# Designing an antibody against a Nif11 domain-containing protein

Target, a Nif11 domain-containing protein from Bacteroidia: MSIGNAIRFMNNADRDSSFRKSLYKINGIEEFQKFQNSEDLEFSNDEFEEAFNHLHSECQFAEQADTLFNLKHLFELIICDTK

Starting antibody Fv: VH: EVQLVQSGAEVKKPGESLKISCKGSGYTSGLYYFGWVRQMPGKGLEWMGIILLDEGAKRYSPSFQGQVTISADKSITTAYLQWSSLKASDTAMYYCARAQSPGGYYLDYWGQGTLVTVSS VL: DIVMTQTPLSSPVTLGQPASISCRSSQSLGYSYGYNYLSWLQQRPGQPPRLLIYKASNRASGVPDRFSGSGAGTDFTLKISRVEAEDVGVYYCMQTLQALPTFGGGTKVEIK

Here is the predicted structure of the unmutated complex.
């Protein structure tokens, strides 16, 4: 687990359309943890928040900031899913 | 242009089941969240829940948790709202909306609404 | 959940005069990059809601410039510089900081 893994996760989601499409199919925390393990991208919720705040504050363009913010919402839905 | 077209008005009795739909058109590839909003007669807007179109992540507002089921079918760009047993208090207008846009807008497209009337 | 509180509940206005609607959130809607994740919706009688303002101060496409949003943190304002007959309706603020948004109670704008 690391902030570095959270940064890599968000950079992959921003830059790799195949990675993003894989995320859209994840339903719930168990599937997400399995996905993280297969990608060697484990991080905590706090590490995600810290990485997001860092990357979001450094955006040069509104489009970059919006894309990262949309990813934050996706992550929130994944970890907070209730059946 | 994105359009959200909802299924037609419904008149039901208490205890009956119901599934209403919201079909999007004009979408290309990307992240698509649909949300359901209730408006009881003469009242304000209440957020019911949100779903990613591909039947992925979803979340209900606390007062709607366990009361409705939100689902989606990405192959036809359609979101659903479903009751297993309607109550008279479910009488309301139900809107769908695009919850998140690629350009950072929020609730930028709304369906026309589906009026659900539940009466004995 | 973030609670959104609107004032006033009703705003009767003379045609051509300004209107001002306040929205207060139970926690800050300001976030990194400097955005405030607050939207304003308009619902005309018998119509679905429509987006007016997003990120506190940005007008959505096709929204006239007599509508303006301002504010930061927990306090936000929607202003209509000169109210027209088509501006009658209910206005809602909404937080979009969280993946599940919440609405204010609404403010009815009407012509007196």
């Amino acid at each position: 687990m690391s902030i570095g893994n959270a940064i890599r996760f968000m950079n992959n989601a921003d830059r790799d359309s195949s990675f993003r499409k894989s995320l859209y199919k994840i339903n719930g925390i168990e599937e997400f943890q399995k996905f993280q393990n297969s990608e060697d991208l484990e991080f905590s919720n706090d590490e995600f928040e810290e990485a997001f705040n860092h990357l979001h504050s450094e955006c040069q363009f509104a489009e970059q900031a919006d894309t990262l913010f949309n990813l934050k919402h996706l992550f929130e839905l994944i970890i907070c899913d209730t059946k | 242009e994105v359009q959200l077209v909802q299924s037609g008005a419904e008149v039901k009795k208490p205890g009956e089941s119901l599934k209403i739909s919201c079909k999007g058109s004009g979408y290309t590839s990307g992240l698509y969240y649909f949300g359901w909003v209730r408006q009881m007669p003469g009242k304000g807007l209440e957020w019911m829940g949100i779903i990613l179109l591909d039947e992925g992540a979803k979340r209900y507002s606390p007062s709607f948790q366990g009361q409705v089921t939100i689902s989606a079918d990405k192959s036809i760009t359609t979101a659903y709202l479903q009751w297993s047993s309607l109550k008279a208090s479910d009488t309301a207008m139900y809107y769908c909306a695009r919850a998140q846009s690629p350009g950072g807008y929020y609730l930028d497209y709304w369906g026309q609404g589906t009026l659900v009337t539940v009466s004995s | 959940d973030i609670v959104m509180t609107q004032t006033p509940l009703s705003s009767p206005v003379t045609l051509g005069q300004p209107a001002s609607i306040s929205c207060r959130s139970s926690q800050s809607l300001g976030y990194s990059y400097g955005y405030n994740y607050l939207s304003w919706l308009q619902q005309r009688p018998g119509q679905p809601p429509r987006l007016l303002i997003y990120k506190a101060s940005n007008r959505a496409s096709g929204v006239p410039d007599r509508f303006s949003g301002s504010g930061a943190g927990t306090d936000f304002t929607l202003k209509i510089s000169r109210v027209e007959a088509e501006d009658v309706g209910v206005y809602y603020c909404m937080q979009t900081l969280q993946a599940l948004p919440t609405f204010g109670g609404g403010t009815k704008v009407e012509i007196k």

The site was mostly helical. The heavy chain covered target Tyr24, Leu77 and Ile78, the light chain reached target His56, Asp66 and Phe69, and both met target His73. Antibody residues are labelled heavy or light and numbered sequentially along each chain.

All structures were computed, and each change's effect was inferred from a model's scoring of the interface, not measured.

## Light Ser32 to Arg and Thr96 to Glu

Light Ser32 hydrogen-bonded to target His56, and the backbone of light Thr96 to target His73. With both replaced, predicted binding was weaker, and the starting antibody remained the best design so far. No reliable pose emerged, though arginine may have been too long to fit beside His56.

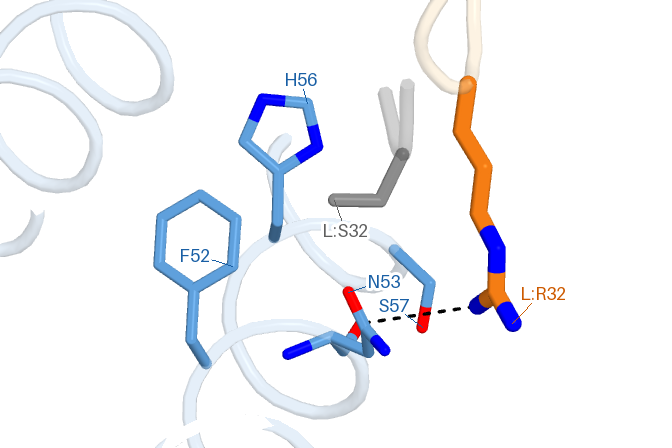
Light Ser32 to Arg near target Asn53 and His56, with the old side chain gray, the new one orange and target residues blue. Each close-up shows one of several predicted models, with close polar atoms joined by dashes; the discussion ignores those that don't recur across predictions.

## Light Tyr31 to Phe, Lys55 to Ile and Ala99 to Asn

Light Tyr31 touched target Phe52 and Lys72 and hydrogen-bonded to Asn53. Light Lys55 formed a salt bridge with target Asp66, while light Ala99 contacted target His73, Glu76 and Leu77.

The candidate was far inferior by the score and was dropped. Its placement was uncertain, but losing both a hydroxyl and a positive charge plausibly cost polar contacts.

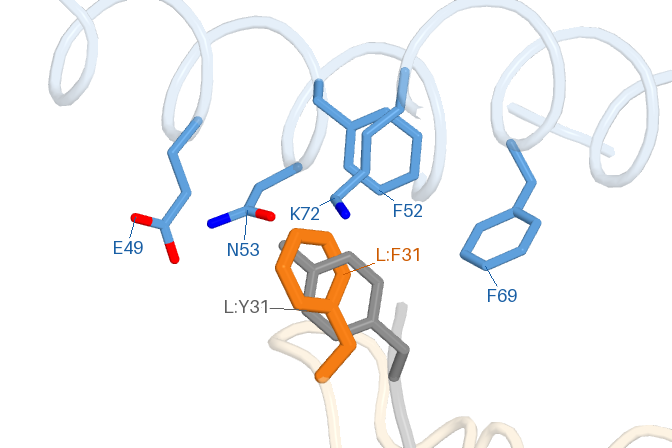
Light Tyr31 to Phe beside target Phe52, Asn53 and Lys72.

## Light Tyr33 to Ser, Tyr37 to Met and Ala99 to Met

Light Tyr33 lay against target His56, Cys59, Ala62 and Ala65, light Tyr37 against target Phe69, and light Ala99 against target His73 and Leu77. These changes were predicted to impair binding and were not kept. No dependable structure resulted, but removing two aromatic rings probably sacrificed packing.

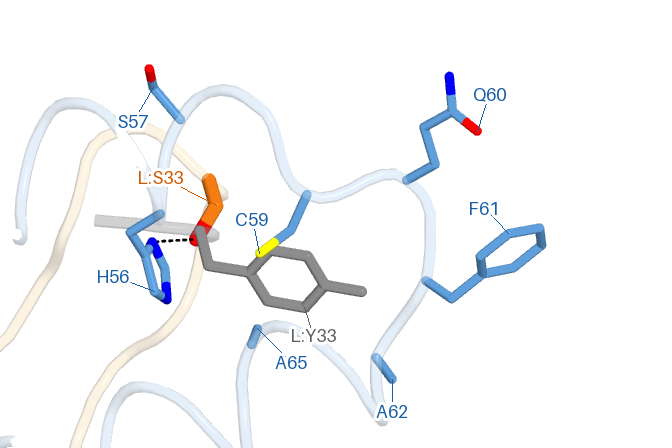
Light Tyr33 to Ser among target His56, Cys59, Ala62 and Ala65.

## Heavy Ser101 to Asn and Gly103 to Asp

In CDR-H3, the backbone of heavy Ser101 hydrogen-bonded to target Asn70, and heavy Gly103 grazed target Asp66. Predicted binding was about the same, so the starting design stayed. Neither new residue held a consistent target contact, suggesting that the Asn70 bond contributed little.

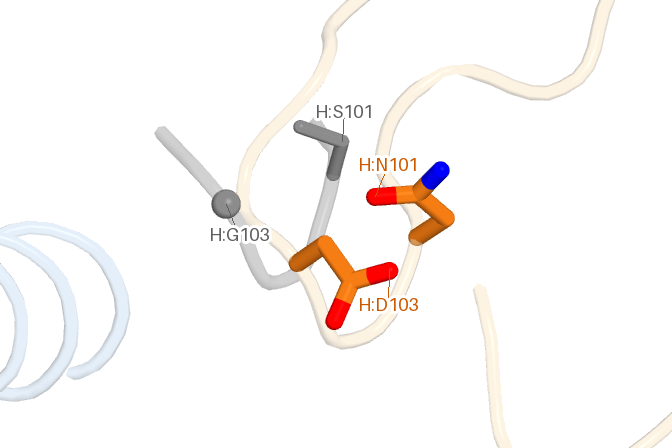
Heavy Ser101 to Asn and Gly103 to Asp, with no target residue near enough to show.

## Heavy Gly104 to Tyr and light Lys55 to Glu

Heavy Gly104 brushed target Asp66, the salt-bridge partner of light Lys55. This candidate was inferior by the score and was set aside. It could not be placed with confidence, but the charge reversal likely turned attraction to Asp66 into repulsion. The bulky tyrosine may also have contributed.

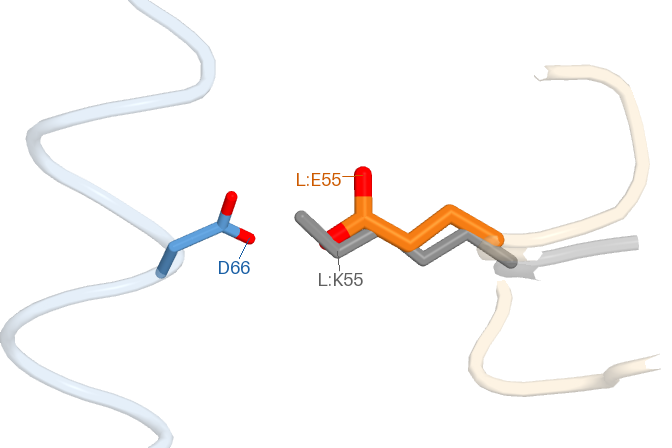
Light Lys55 to Glu near target Asp66.

## Heavy Tyr33 to Trp and light Lys55 to Asn

Heavy Tyr33 touched target His73 and Leu77 and hydrogen-bonded to the Leu74 backbone, while light Lys55 paired with target Asp66. Predicted binding was much weaker, with no trustworthy pose, and the pair was discarded. Losing the salt bridge was again a plausible cause, although the two changes were not separated.

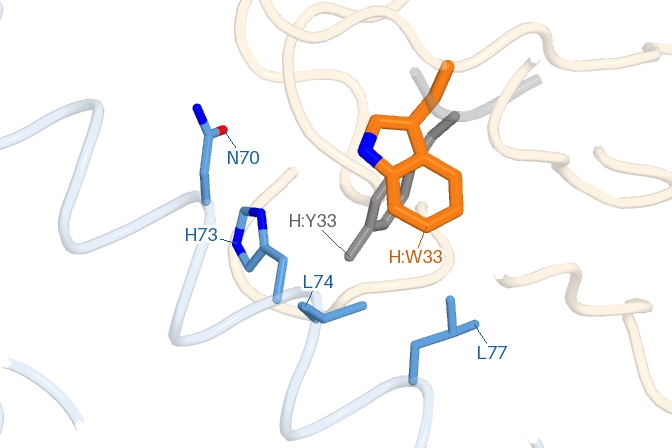
Heavy Tyr33 to Trp beside target His73, Leu74 and Leu77.

## Heavy Asp54 to Pro and light Leu97 to Pro

Heavy Asp54 rested on target Tyr24. Light Leu97 touched target Phe69 and bonded through its backbone to Lys72 and His73. The prolines were predicted to impair binding and were rejected. The pose was unresolved, but proline restricts the backbone and lacks an amide hydrogen, so either loop could have been disturbed.

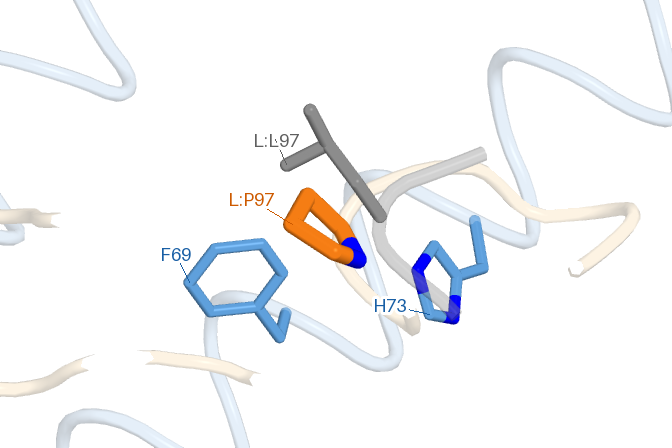
Light Leu97 to Pro near target Phe69 and His73.

## Heavy Gly56 to Ser, light Tyr33 to His and light Tyr35 to Phe

Heavy Gly56 skimmed target Tyr24, Ile26 and Asn27, as light Tyr35 did target Ala62, Ala65 and Asp66. Light Tyr33 packed beside target His56 and hydrogen-bonded to the Ala62 backbone.

Far inferior by the score, this candidate was dropped. Its geometry was uncertain, but the shorter histidine may have failed to reach Ala62.

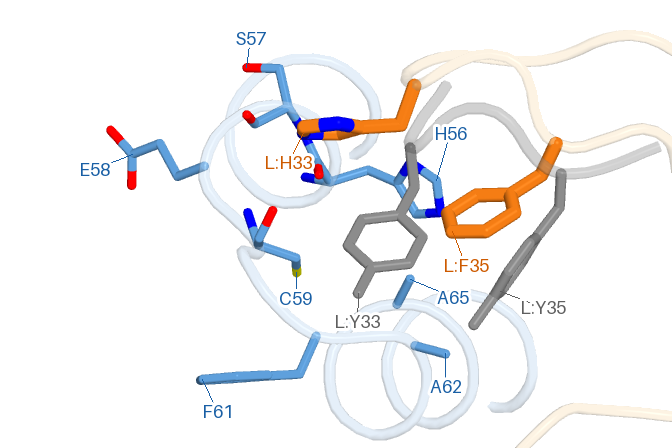
Light Tyr33 to His and Tyr35 to Phe near target His56, Ala62 and Ala65.

## Heavy Ile50 to Trp, heavy Asp54 to Thr and light Ser32 to Thr

Heavy Ile50 just reached target Leu77, heavy Asp54 touched target Tyr24, and light Ser32 bonded to target His56. Predicted binding weakened, leaving the starting design in place. Without a reliable pose, crowding by the large tryptophan was only a possible explanation.

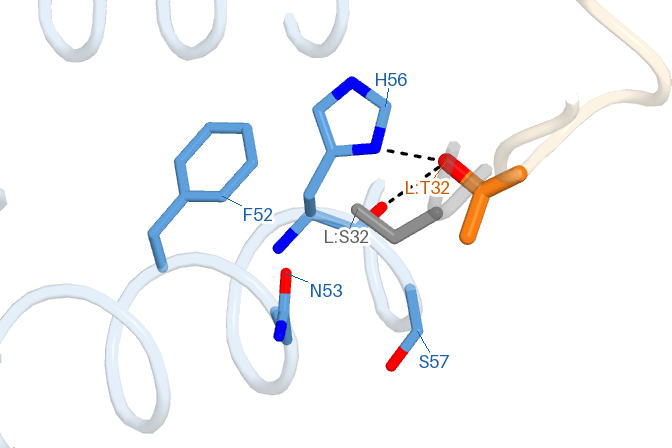
Light Ser32 to Thr beside target Asn53 and His56.

## Heavy Gly56 to His, light Ser32 to Thr and light Thr96 to Phe

Heavy Gly56 lay loosely by target Tyr24, Ile26 and Asn27. Light Ser32 bonded to target His56, and the light Thr96 backbone to target His73. The score was essentially unchanged, and the candidate was not adopted.

Light Thr32 still bonded to His56 and also touched target Asn53 and Ser57, while heavy His56 only grazed Asn27. Light Phe96 kept the backbone bond and reached target Phe69, but light Leu97 lost that contact, so gain and loss may have cancelled.

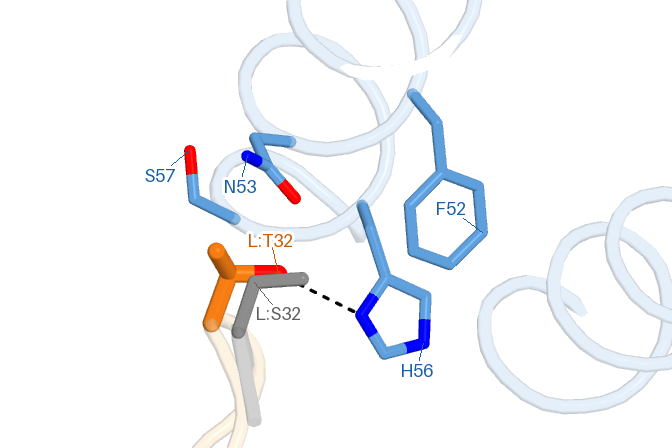
Light Ser32 to Thr with target Asn53, His56 and Ser57.

## Heavy Tyr106 to His, light Tyr35 to Val and light Leu97 to Pro

Heavy Tyr106 leaned on target His73, light Tyr35 brushed the target helix around Ala65, and light Leu97 contacted target Phe69, Lys72 and His73. The set was predicted to impair binding and was discarded. No clear pose emerged, but a second setback involving light Pro97 suggested that proline suited CDR-L3 poorly.

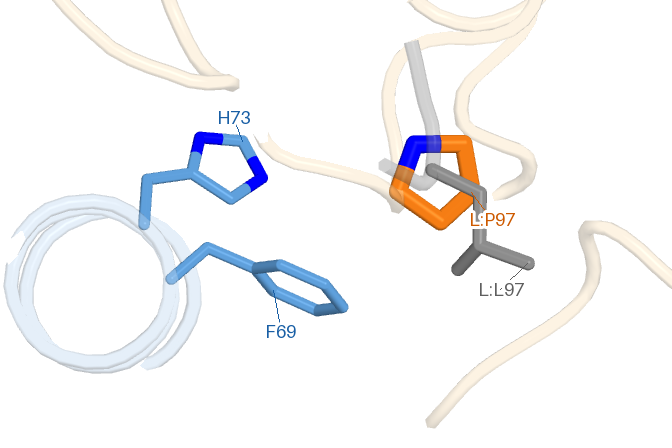
Light Leu97 to Pro beside target Phe69 and His73.

## Heavy Ala57 to Val and Lys58 to Ser

Heavy Ala57 sat against target Leu77 and Ile78, and heavy Lys58 lightly touched target Leu77 and Thr82. Predicted binding hardly moved, so neither change was kept. Heavy Val57 packed against Leu77 alone, heavy Ser58 grazed Thr82, and heavy Glu55 gained contact with target Tyr24. The loop apparently traded one contact for another.

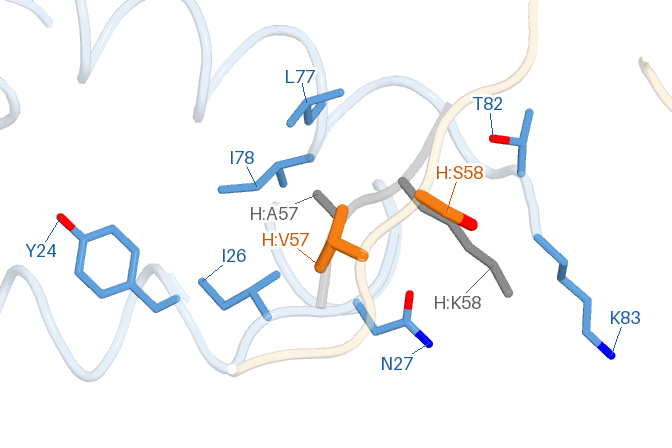
Heavy Ala57 to Val and Lys58 to Ser near target Tyr24, Leu77, Ile78 and Thr82.

## Heavy Lys58 to Thr, light Tyr33 to Val and light Tyr35 to Arg

Heavy Lys58 and light Tyr35 made glancing contacts around target Thr82 and Ala65, respectively, whereas light Tyr33 nestled among target His56, Cys59, Ala62 and Ala65. Predicted binding was far weaker, and the candidate was rejected. Its pose was doubtful, but valine probably could not replace the ring and hydroxyl of light Tyr33.

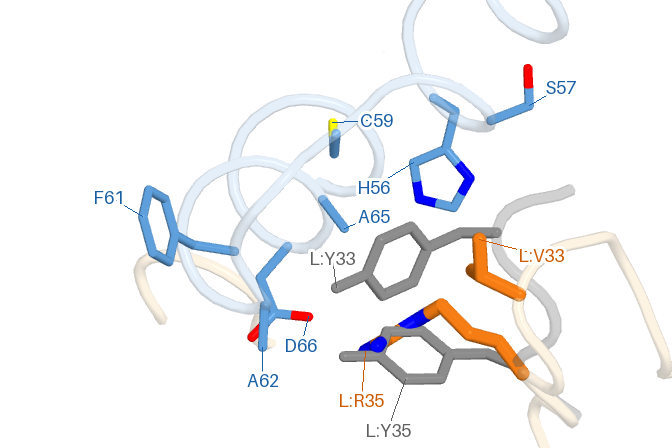
Light Tyr33 to Val and Tyr35 to Arg, overlaid on the earlier design's pose near target His56, Ala62 and Asp66.

## Heavy Ala57 to Phe and Tyr105 to Phe

Heavy Ala57 offered a methyl group to target Leu77 and Ile78, while heavy Tyr105 had no lasting target contact. This candidate was superior by the score and became the best design so far.

Heavy Phe57 spanned target Tyr24, Leu74, Leu77 and Ile78, and heavy Phe105 met target His73. Heavy Glu55 also reached Tyr24, and heavy Arg59 gained hydrogen bonds to the backbone of target Ile26 and Leu77. The ring at heavy 57 probably covered a hydrophobic patch too broad for alanine or valine, although neither change was tested alone.

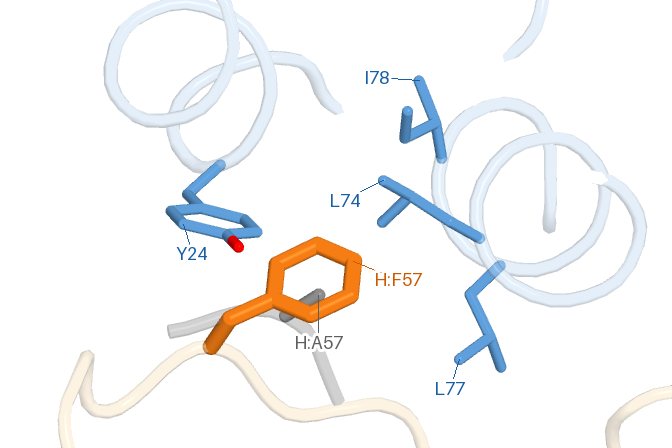
Heavy Ala57 to Phe among target Tyr24, Leu74, Leu77 and Ile78, with the old binder overlaid on the new pose.

## Heavy Tyr33 to Trp, light Leu97 to Tyr and light Gln98 to Arg

In the updated design, heavy Tyr33 touched target Leu77. Light Leu97 contacted target Phe69, Lys72 and His73, and light Gln98 skimmed target His73 and Glu76. The changes were predicted to improve binding, and all were carried forward.

Light Arg98 formed salt bridges with target Glu49 and Glu76, which plausibly outweighed repulsion from nearby Lys72. Heavy Trp33 stayed on Leu77, and light Tyr97 kept the backbone bonds while light Tyr31 took over packing against Phe69. Some contacts disappeared, including the bond from light Ser32 to target His56. Since heavy Trp33 was accommodated here, its earlier setback may have reflected the accompanying loss of light Lys55.

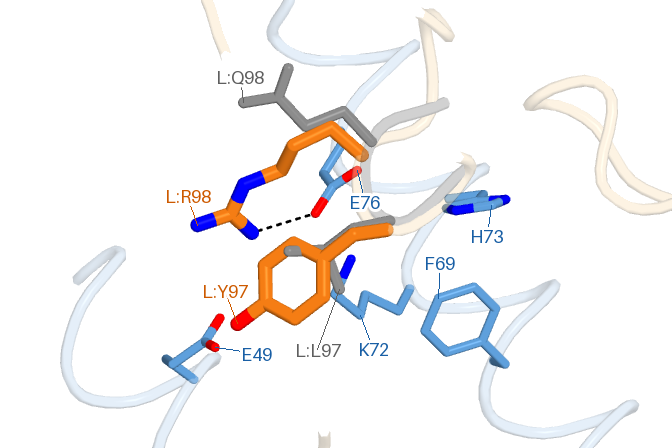
Light Leu97 to Tyr and Gln98 to Arg near target Glu49, Lys72, His73 and Glu76.

## Heavy Glu55 to Met, heavy Arg59 to Trp and light Tyr33 to His

Heavy Glu55 now formed a salt bridge with target Lys21 and touched Tyr24. Heavy Arg59 hydrogen-bonded to the target backbone at Ile26, Leu77 and Ile78, and light Tyr33 did so at Ala62 while packing against His56, Cys59 and Ala65. The candidate was far inferior by the score and was not kept.

Heavy Met55 touched target Tyr24 and Lys25, heavy Trp59 touched target Leu77 and Cys80, and light His33 met only target Ser57. Heavy Phe57 also lost Tyr24. The new packing apparently could not repay the missing salt bridge and hydrogen bonds.

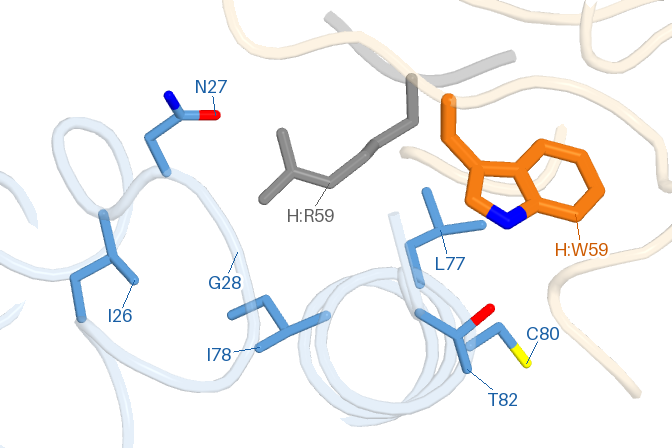
Heavy Arg59 to Trp near target Ile26, Leu77, Ile78 and Cys80.

## Heavy Trp33 to Leu and light Ser32 to Gln

Heavy Trp33 rested on target Leu77, and light Ser32 hydrogen-bonded to the backbone of target Asn53. Predicted binding was much weaker, so the best design so far stood.

Heavy Leu33 scarcely reached Leu77, light Gln32 only brushed target Ser57, and light Tyr31 lost contact with Asn53. Leucine may have been too small for its position, and glutamine too long for one that had accepted serine and threonine.

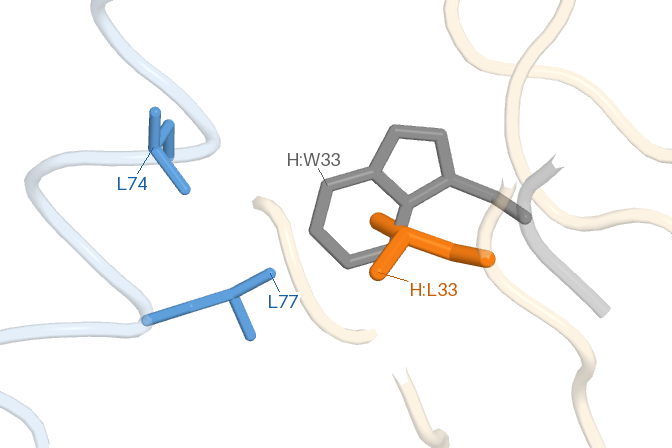
Heavy Trp33 to Leu beside target Leu74 and Leu77.

## The resulting design

Best design overall: VH: EVQLVQSGAEVKKPGESLKISCKGSGYTSGLYWFGWVRQMPGKGLEWMGIILLDEGFKRYSPSFQGQVTISADKSITTAYLQWSSLKASDTAMYYCARAQSPGGFYLDYWGQGTLVTVSS VL: DIVMTQTPLSSPVTLGQPASISCRSSQSLGYSYGYNYLSWLQQRPGQPPRLLIYKASNRASGVPDRFSGSGAGTDFTLKISRVEAEDVGVYYCMQTYRALPTFGGGTKVEIK

It combined heavy Tyr33 to Trp, Ala57 to Phe and Tyr105 to Phe with light Leu97 to Tyr and Gln98 to Arg. Predicted binding was far stronger than at the start, and the interface was modelled with moderate confidence.

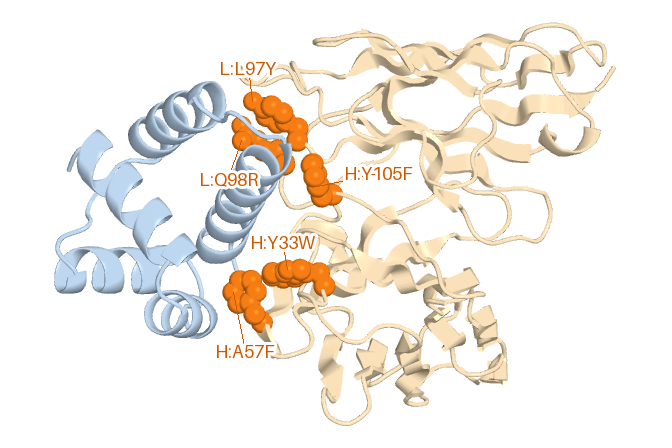
The whole final complex, with the target pale blue, the binder pale orange and side chains that differ from the start as orange spheres.

## What this target wants from a binder

Because changes always came in groups, preferences at single positions remained inferences. On the heavy chain, the predictions favored aromatic side chains at 33 and 57 against the hydrophobic patch around target Leu77. They also favored heavy Arg59 bonding to the target backbone and heavy Glu55 pairing with target Lys21.

On the light chain, they favored Tyr31, Tyr33 and Tyr37 along the target surface around Phe52, His56 and Phe69, with a small hydroxyl side chain at 32. Positive charges suited the acidic sites, with light Lys55 facing target Asp66 and light Arg98 facing target Glu49 and Glu76.

The predictions argued against replacing light Tyr33 or Lys55, placing proline at light 97, putting a long side chain at light 32, shrinking heavy 33 to leucine, or exchanging the charged contacts of heavy 55 and 59 for hydrophobic bulk.